Reading a nanobody interface on a DUF86 protein

An arginine projects from a helix of the target, a DUF86 domain-containing protein from Actinomycetota, offering a charged tip for polar partners and a long stem for packing. Around it lies the site addressed by a 125-residue nanobody.

Target sequence: MTASRDDRLRRRLRDLQRFADDAAYTVELGAAAYLEDSSYGRVLRNNGRHIVVQVATVVEKLPPEFKAEYPDVDWVAIGRMRNLIAHHYDNVDDRLVFAALQRRIPALIERLFRDNGAS

Starting nanobody: QVQLQESGGGLVQPGGSLRLSCAASGFTFSDYPMSWVRQAPGEGREWVSYINAGGDIIYYADSVKGRFTIARDNVKNTLYLLMDSLKSDDTAVYYCARDPMGWIPTVDVDGLDVWGQGTQVTVSS

Predicted starting complex, target first:
């Protein structure tokens, strides 16, 4: 029972690392391309929104005892961001999504993985 | 429609205290984390403090820990910053700002989507 729970936790932490890698790659393509009024920009923005939603989805599934080890993380707010994207899709501010890819997602992953050795 | 309005700034001597208020309107204040951010003359914006929607998660920049207290009143839709033991380095325009994500980046001012007009705090001897 405990080993199966640890395996699921490890898989979810690895998924988060993958999403952070995708966020970093998206940021490296540049804010100008990301925000451009073009088909390419729209693809990047849809990708960026998907990354944020996926991070929030995985975070929602993390065990409460794991989250309790990180009281400085606003776990409720992460889940709320997914709901805001889902309810207000046409009004999503893509500059804020880009900022999340650039700073918030990497900071979350660094905080969670600093002492856990998940790489 | 969505609006934040700061008040309570002023001129104060070193060691003094001020209480800043931020009135929110046009959105459901209790759903959103909030931050205080300050900008000194000729400087970039410096994140000061964060409070989550429920008021149970609070962060401070190291430069203000132990001296500043953030609070919110979700009934009155008001955010507060109580500033004690003020120093000349605290001289700045102070903004309240809405955080649509609220994660953990203590310096992510680029991720704040609604800003007030600011209130001037001047600490001079």
């Amino acid at each position: 029972m405990t080993a199966s729970r640890d395996d699921r936790l490890r898989r979810r932490l690895r998924d988060l690392q993958r999403f952070a890698d995708d966020a970093a790659y998206t940021v490296e393509l540049g804010a100008a391309a990301y925000l451009e009024d073009s088909s390419y920009g729209r693809v990047l923005r849809n990708n960026g929104r998907h990354i944020v939603v996926q991070v929030a989805t995985v975070v929602e599934k993390l065990p409460p005892e794991f989250k309790a080890e990180y009281p400085d993380v606003d776990w409720v707010a992460i889940g709320r961001m997914r709901n805001l994207i889902a309810h207000h899709y046409d009004n999503v501010d893509d500059r804020l999504v880009f900022a999340a890819l650039q700073r918030r997602i990497p900071a979350l992953i660094e905080r969670l993985f600093r002492d856990n050795g998940a790489s | 429609q969505v609006q934040l309005q700061e008040s309570g700034g002023g001129l104060v001597q070193p060691g003094g205290s001020l209480r800043l208020s931020c009135a929110a309107s046009g959105f459901t204040f209790s759903d959103y984390p909030m931050s205080w951010v300050r900008q000194a003359p000729g400087e970039g914006r410096e994140w000061v403090s964060y409070i989550n929607a429920g008021g149970d998660i609070i962060y401070y920049a190291d430069s203000v820990k132990g001296r500043f207290t953030i609070a919110r009143d979700n009934v009155k839709n008001t955010l507060y910053l109580l500033m004690d033991s003020l120093k000349s380095d605290d001289t700045a325009v102070y903004y309240c700002a809405r955080d649509p994500m609220g994660w953990i980046p203590t310096v992510d001012v680029d991720g704040l989507d609604v800003w007030g007009q600011g209130t001037q705090v001047t600490v001079s001897s």

That arginine is the target's Arg104. Numbering runs sequentially along each chain and follows no antibody scheme. Nothing here has been tested at the bench: structures and effects on binding are all computed. Each round makes one or two swaps in the binding loops (CDRs) of the template, meaning the best design so far.

Problem 1. Is Asn52→Arg in CDR2, together with Ile104→Leu in CDR3, a neutral change for binding?

Solution. No, it is predicted to be detrimental. Asn52 only grazes target Asp74, whereas Arg52 rests against it and hydrogen-bonds to the backbone of target Pro71, while binder Ile57 loses its Asp74 contact. Leu104 trades target Leu108 for Asp72. The lost packing may outweigh the new bond, but neither swap can be blamed alone. The starting design remains the template.

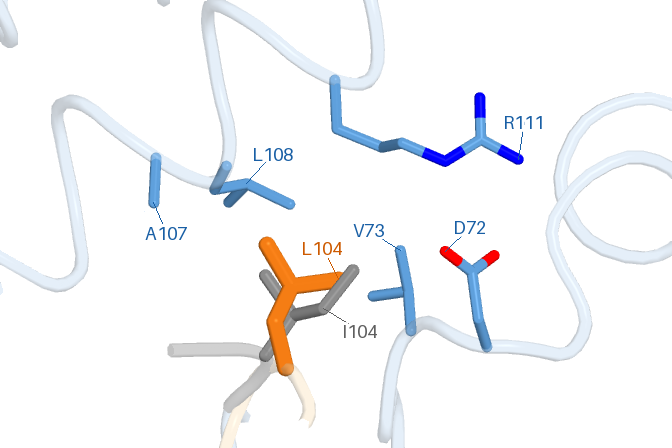
Ile104→Leu, with the old side chain gray, the new one orange, and target Asp72, Val73, Ala107, Leu108 and Arg111 blue. Each close-up shows one of several predicted models, with close polar atoms joined by dashes; the text counts only contacts that most of the models share.

Problem 2. Does Asp108→Met in CDR3 make the nanobody less effective at binding?

Solution. Yes, less effective in the prediction, so the template stands. Asp108 lies against target Arg103 and forms a salt bridge with target Arg104. Methionine touches Arg104 but has no charge to pair with it, and packing appears to be a poor substitute.

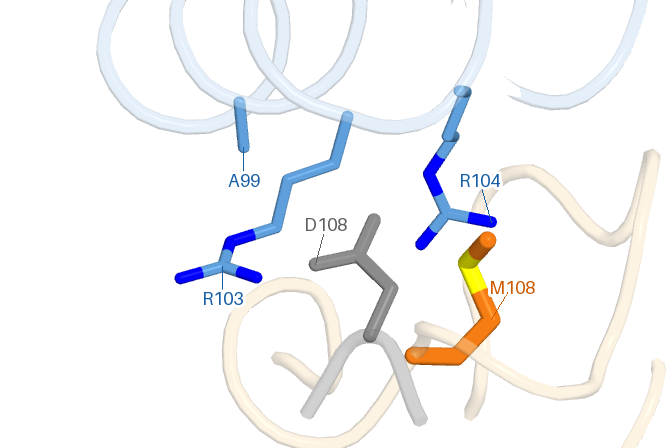
Asp108→Met beside target Ala99, Arg103 and Arg104.

Problem 3. Following Asp108→Ala, how does the nanobody compare with the template?

Solution. It is expected to bind worse and is set aside. The variant cannot be placed reliably on the target, so its contacts are unknown, but a methyl group cannot supply aspartate's salt bridge to target Arg104.

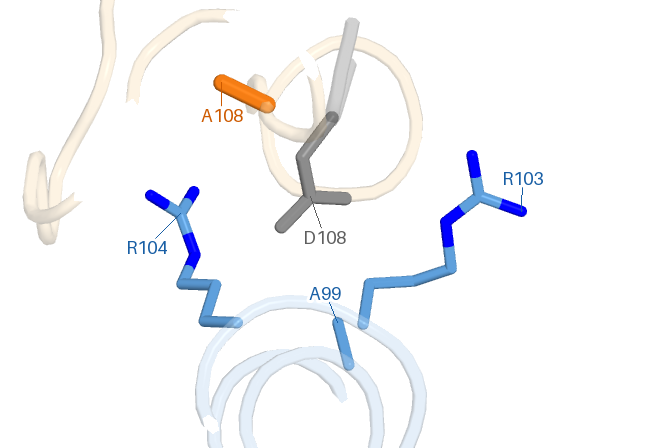
Asp108→Ala with target Ala99, Arg103 and Arg104.

Problem 4. Are the CDR3 swaps Trp103→Gly and Ile104→Val neutral when made together?

Solution. No, they are predicted to be beneficial, and both enter the template. Tryptophan's packing against target Val52, Val55, Ala77, Ile78, Arg104 and Ile105 gives way to a main-chain hydrogen bond between Gly103 and target Asp74. Val104 keeps target Val73, Ala107 and Leu108 but lets go of Arg111. Binder Pro100 also gains target Leu84, and the backbone of binder Gly102 bonds to target Arg104. A slimmer loop may settle more closely, though the credit belongs to the pair.

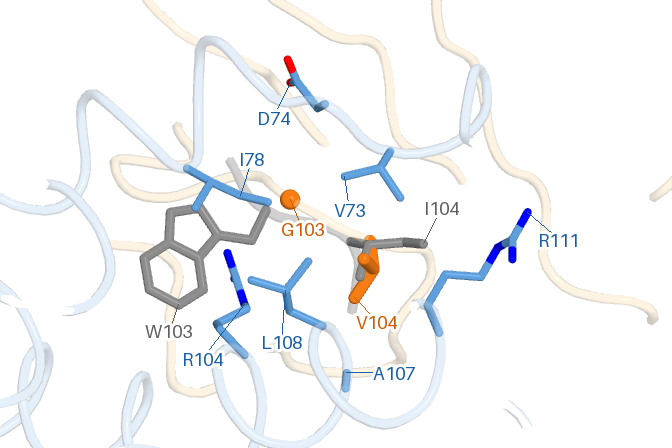
Trp103→Gly and Ile104→Val among target Val73, Asp74, Ile78, Arg104 and Leu108.

Problem 5. Does Asp99→Glu in CDR3 weaken the nanobody's hold on the target?

Solution. Yes, predicted binding is far weaker, and aspartate stays. Either acid forms a salt bridge with target Arg104, but with glutamate the nanobody shifts position. Binder Pro100 loses target Leu84, binder Met101 loses target Ala100, and binder Val104 exchanges target Val73 for Arg104. Accommodating an extra methylene seems to displace the surrounding loop.

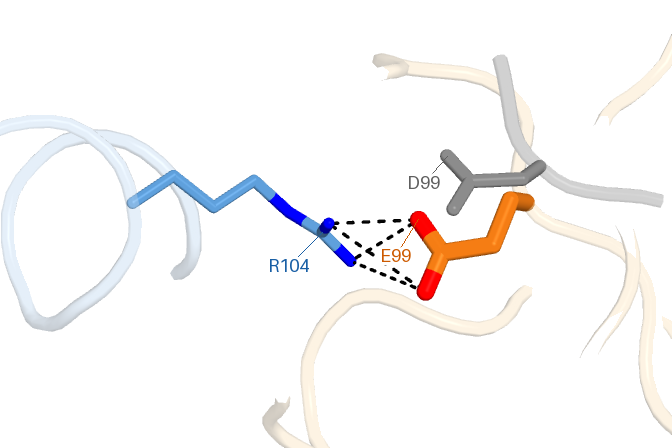
Asp99→Glu facing target Arg104.

Problem 6. With Asp108→Asn in CDR3, how does binding compare with the template's?

Solution. It is computed to be worse, so the swap is dropped. Asparagine has nearly the same shape and still leans on target Arg103, but the salt bridge to target Arg104 is gone. This close comparison suggests that the charge itself matters.

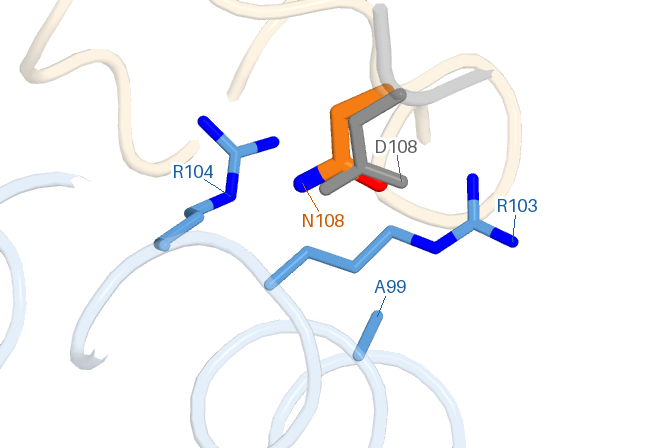
Asp108→Asn near target Ala99, Arg103 and Arg104.

Problem 7. Is Gly102→Thr in CDR3 neutral as far as binding goes?

Solution. No, it is predicted to be severely detrimental, and glycine remains. In the template, the Gly102 backbone hydrogen-bonds to target Arg104. The variant yields no trustworthy arrangement, but a branched side chain could crowd this spot or disfavor a bend that glycine makes easily.

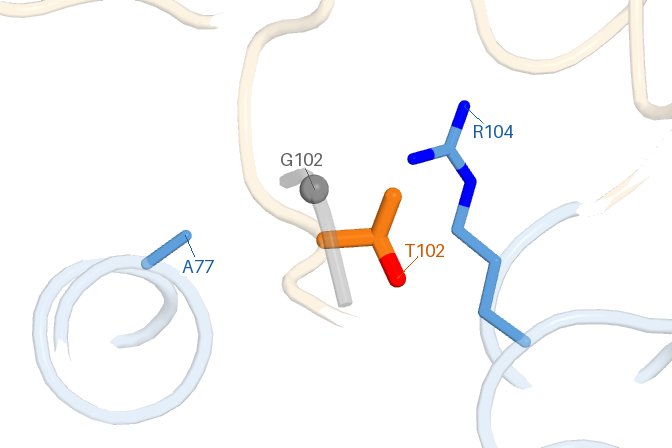
Gly102→Thr with target Ala77 and Arg104.

Problem 8. Does combining Ile57→Trp in CDR2 with Gly102→Thr render the nanobody less effective?

Solution. Yes, far less effective by prediction, and neither swap is kept. The template has Ile57 against target Asp74 and Gly102 bonded to target Arg104, while the variant's placement is uncertain. Since Thr102 is very costly alone, this round says little about tryptophan.

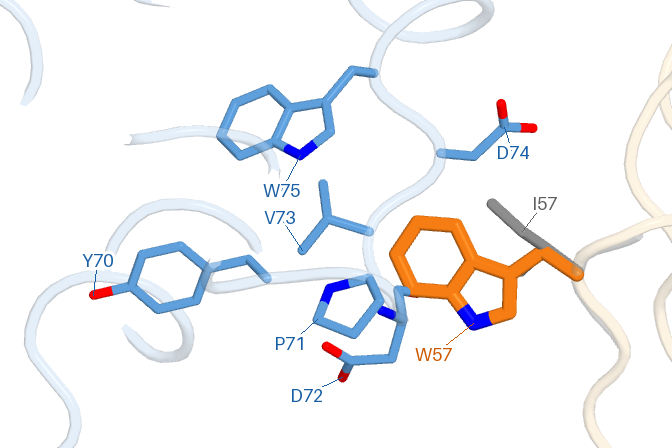
Ile57→Trp, overlaid on the template's pose, beside the target stretch from Tyr70 to Trp75.

Problem 9. After Asn52→Ser in CDR2, where does the nanobody stand against the template?

Solution. It is predicted to bind better and becomes the template. Asn52 by now presses on target Asp74, and the shorter serine only brushes it. Less crowding around that aspartate is possible, but no new contact explains the gain.

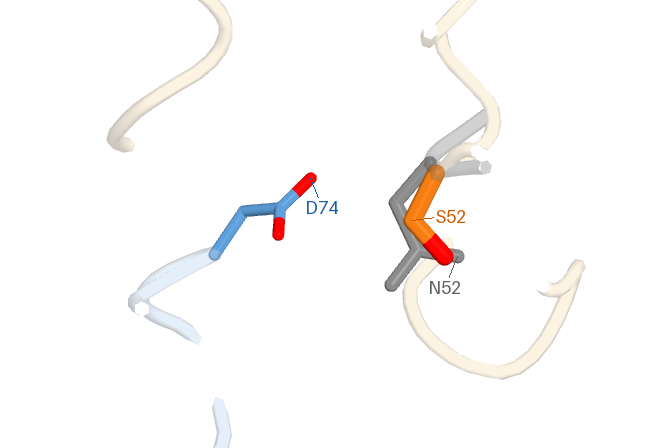
Asn52→Ser next to target Asp74.

Problem 10. Is Met101→Glu in CDR3 a neutral swap?

Solution. No, it does great harm to modelled binding and is discarded. Met101 nestles against target Leu84, Ala100 and Arg104. No dependable structure emerges for glutamate. Despite the nearby arginine, this patch is largely nonpolar, and burying a carboxylate there probably costs too much in lost hydration.

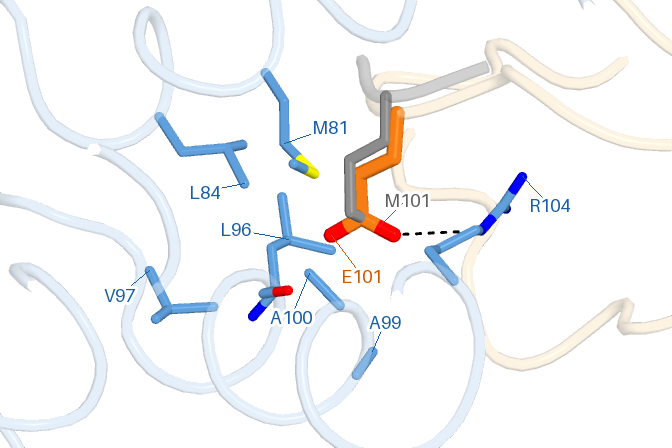
Met101→Glu amid target Met81, Leu84, Leu96, Ala100 and Arg104.

Problem 11. Does Gly103→Phe in CDR3 leave the nanobody less able to bind?

Solution. Yes, much less able according to the prediction, so Gly103 stays. Phenylalanine preserves the main-chain bond with target Asp74 and adds packing on target Ile78, Arg104 and Ile105, but binder Met101 loses target Leu84. The ring may disturb the seating of its neighbors, which would also fit the gain seen when Trp103 is removed as part of a pair.

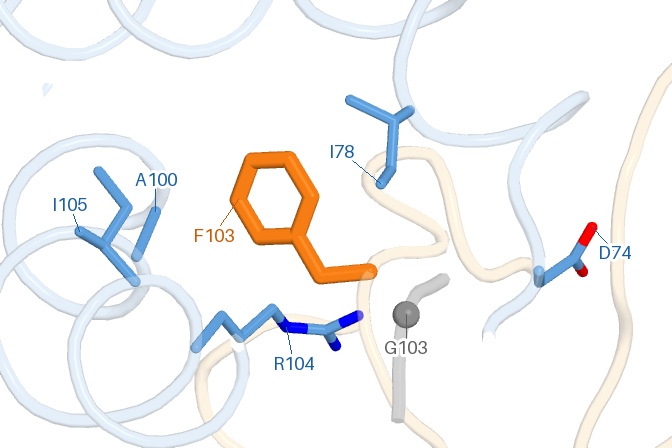
Gly103→Phe among target Asp74, Ile78, Arg104 and Ile105.

Problem 12. Following Tyr50→Phe in CDR2, how does binding measure up to the template's?

Solution. It is predicted to be far worse, and tyrosine is retained. Tyr50 both touches and hydrogen-bonds to target Asp74; without its hydroxyl, the ring hardly reaches that residue. Binder Pro100 also loses target Leu84. A new backbone bond from binder Gly111 to target Arg104 apparently cannot make up for these losses.

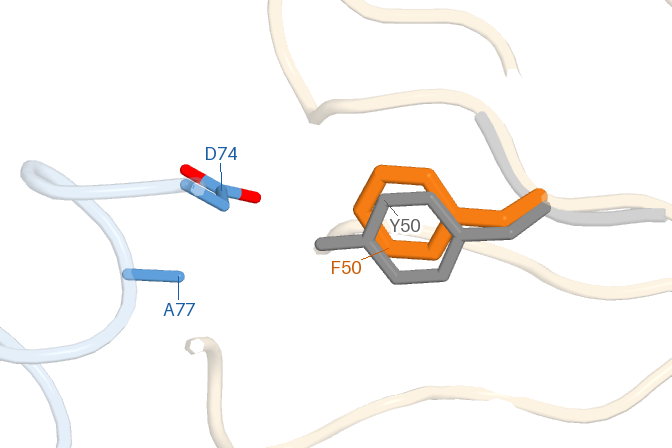
Tyr50→Phe beside target Asp74 and Ala77.

Problem 13. Is the pairing of Ala53→Glu in CDR2 and Pro100→Tyr in CDR3 neutral for binding?

Solution. No, its computed effect is detrimental, and the template is unchanged. Ala53 has no consistent partner, whereas Glu53 meets target Val76 and brings negative charge close to target Asp74. Tyr100 keeps proline's contact with target Leu84 and adds Leu96, but binder Met101 loses Leu84. Repulsion, displacement of the methionine or both could be responsible.

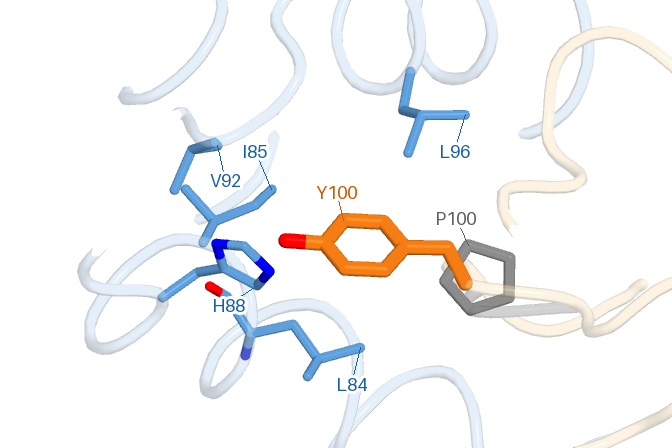
Pro100→Tyr with target Leu84, His88 and Leu96.

Problem 14. Does Gly102→Lys in CDR3 make for a less effective binder?

Solution. Yes, it is expected to be far less effective and is not adopted. Its position on the target is unresolved. Lysine would add bulk and positive charge where the glycine backbone bonds to target Arg104. Because uncharged threonine also fares badly, limited room or backbone geometry is the likelier shared cause.

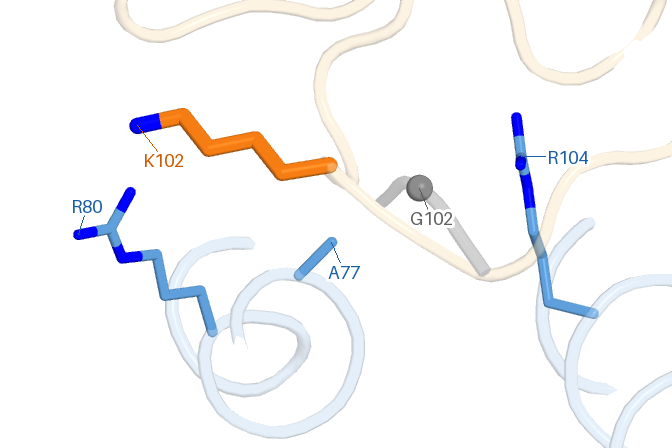
Gly102→Lys near target Ala77, Arg80 and Arg104.

Problem 15. With Asp99→Trp and Pro100→Tyr in CDR3, how does the nanobody compare with the template?

Solution. It is predicted to bind far worse, and both swaps are dropped. Large rings replace the acid that pairs with target Arg104 and the proline resting on target Leu84. Lost charge and crowding are plausible causes, but there is no reliable structure to check, and the two swaps cannot be separated.

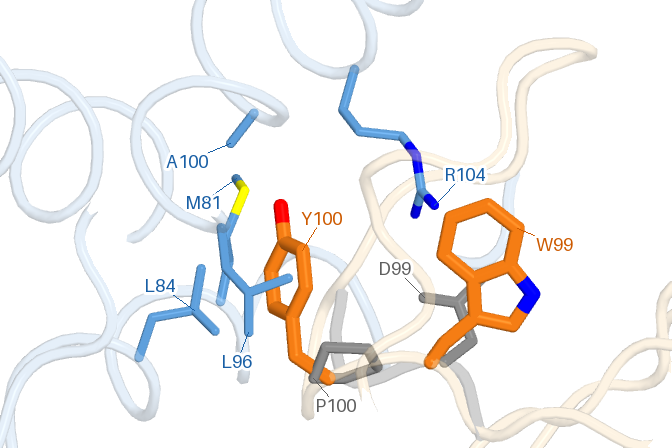
Asp99→Trp and Pro100→Tyr, overlaid on the template's pose, with target Met81, Leu84, Leu96 and Arg104.

Problem 16. Is Asp108→Glu in CDR3 a neutral change?

Solution. No, it is modelled as detrimental, so aspartate stays. Glutamate still lies against target Arg103, but its salt bridge moves there from target Arg104. Binder Met101 gains target Val97 and the binder's Gly111 backbone bonds to Arg104, while binder Pro100 loses target Leu84. Taken with the other swaps here, this suggests that the acid needs the length that pairs it with Arg104.

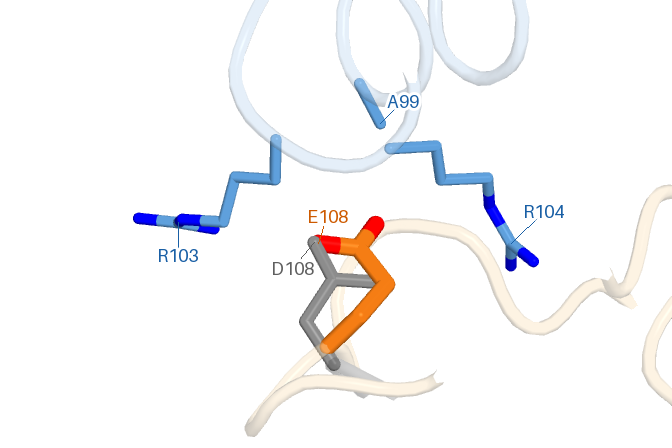
Asp108→Glu alongside target Ala99, Arg103 and Arg104.

Problem 17. Do Gly102→Ala and Thr106→Gly, both in CDR3, reduce the nanobody's ability to bind?

Solution. Yes, predicted binding falls, and the template holds. Ala102 touches target Ala77 but lacks glycine's backbone bond to target Arg104, and binder Met101 loses target Leu84. Position 106 gives up a faint contact with target Ala107. The result fits a need for glycine at 102, although the second swap may contribute.

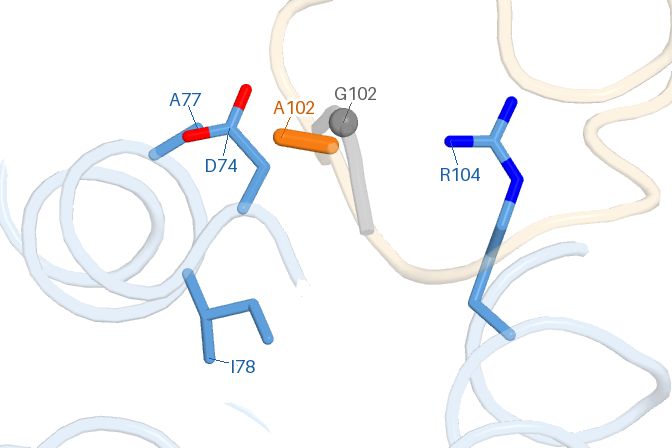
Gly102→Ala among target Asp74, Ala77, Ile78 and Arg104.

Problem 18. Following Pro105→Gly in CDR3, how does the nanobody compare with the template?

Solution. It is predicted to bind better, and the swap is kept. Proline and glycine alike only skim target Asp72, so the differences lie elsewhere: binder Pro33 gains target Ala77 and binder Val107 gains target Arg104, while binder Val104 loses target Ala107. Removing proline's rigid ring may let the loop settle more favorably.

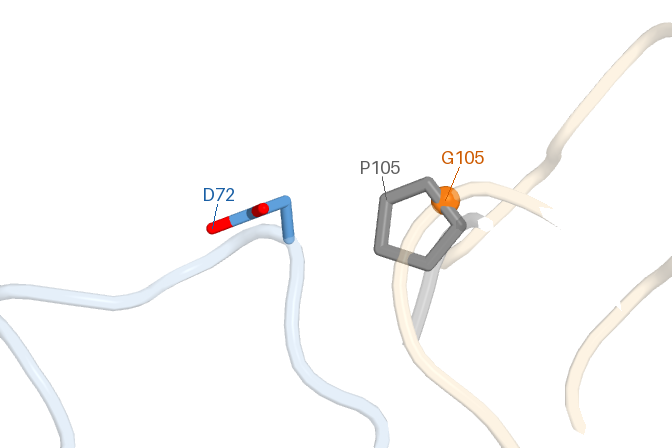
Pro105→Gly beside target Asp72.

The best design overall carries Asn52→Ser, Trp103→Gly, Ile104→Val and Pro105→Gly. It is predicted to bind far better than the starting nanobody, and its interface is modelled with confidence.

Final nanobody: QVQLQESGGGLVQPGGSLRLSCAASGFTFSDYPMSWVRQAPGEGREWVSYISAGGDIIYYADSVKGRFTIARDNVKNTLYLLMDSLKSDDTAVYYCARDPMGGVGTVDVDGLDVWGQGTQVTVSS

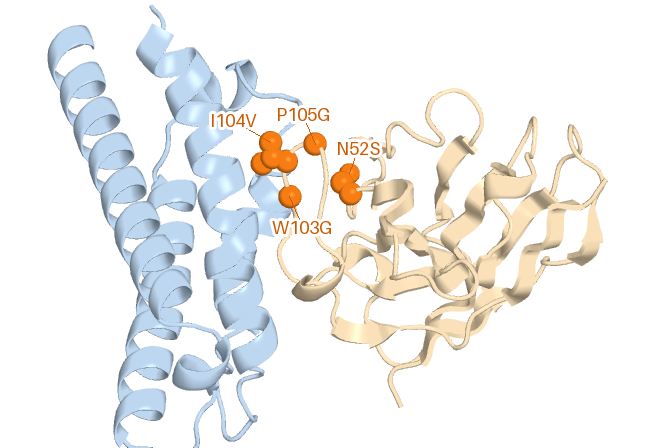
The whole final complex, with the target pale blue, the nanobody pale orange and the side chains that differ from the start as orange spheres.

The predictions favor a binder organized around the target's Arg104 and Asp74. For Arg104, they favor aspartates at binder positions 99 and 108, where even glutamate does worse, and glycine at 102 for its backbone hydrogen bond. For Asp74, they favor the hydroxyl of binder Tyr50, the main chain of Gly103 and a small serine nearby at 52.

Nonpolar packing flanks these bonds. Binder Met101 lies against target Met81, Leu84, Leu96 and Ala100, with binder Pro100 also on Leu84, and binder Val104 meets target Val73, Leu108 and Arg111. The final model adds salt bridges from binder Asp31 to target Arg80 and from binder Asp110 to target Arg103, though no round tests them.

Across CDR3, the predictions favor a compact, flexible stretch with glycines at 102, 103 and 105. They argue against a side chain at 102, an aromatic ring at 103, an acid at 101, removal of the hydroxyl at 50, and changes to the length or charge of the aspartates at 99 and 108.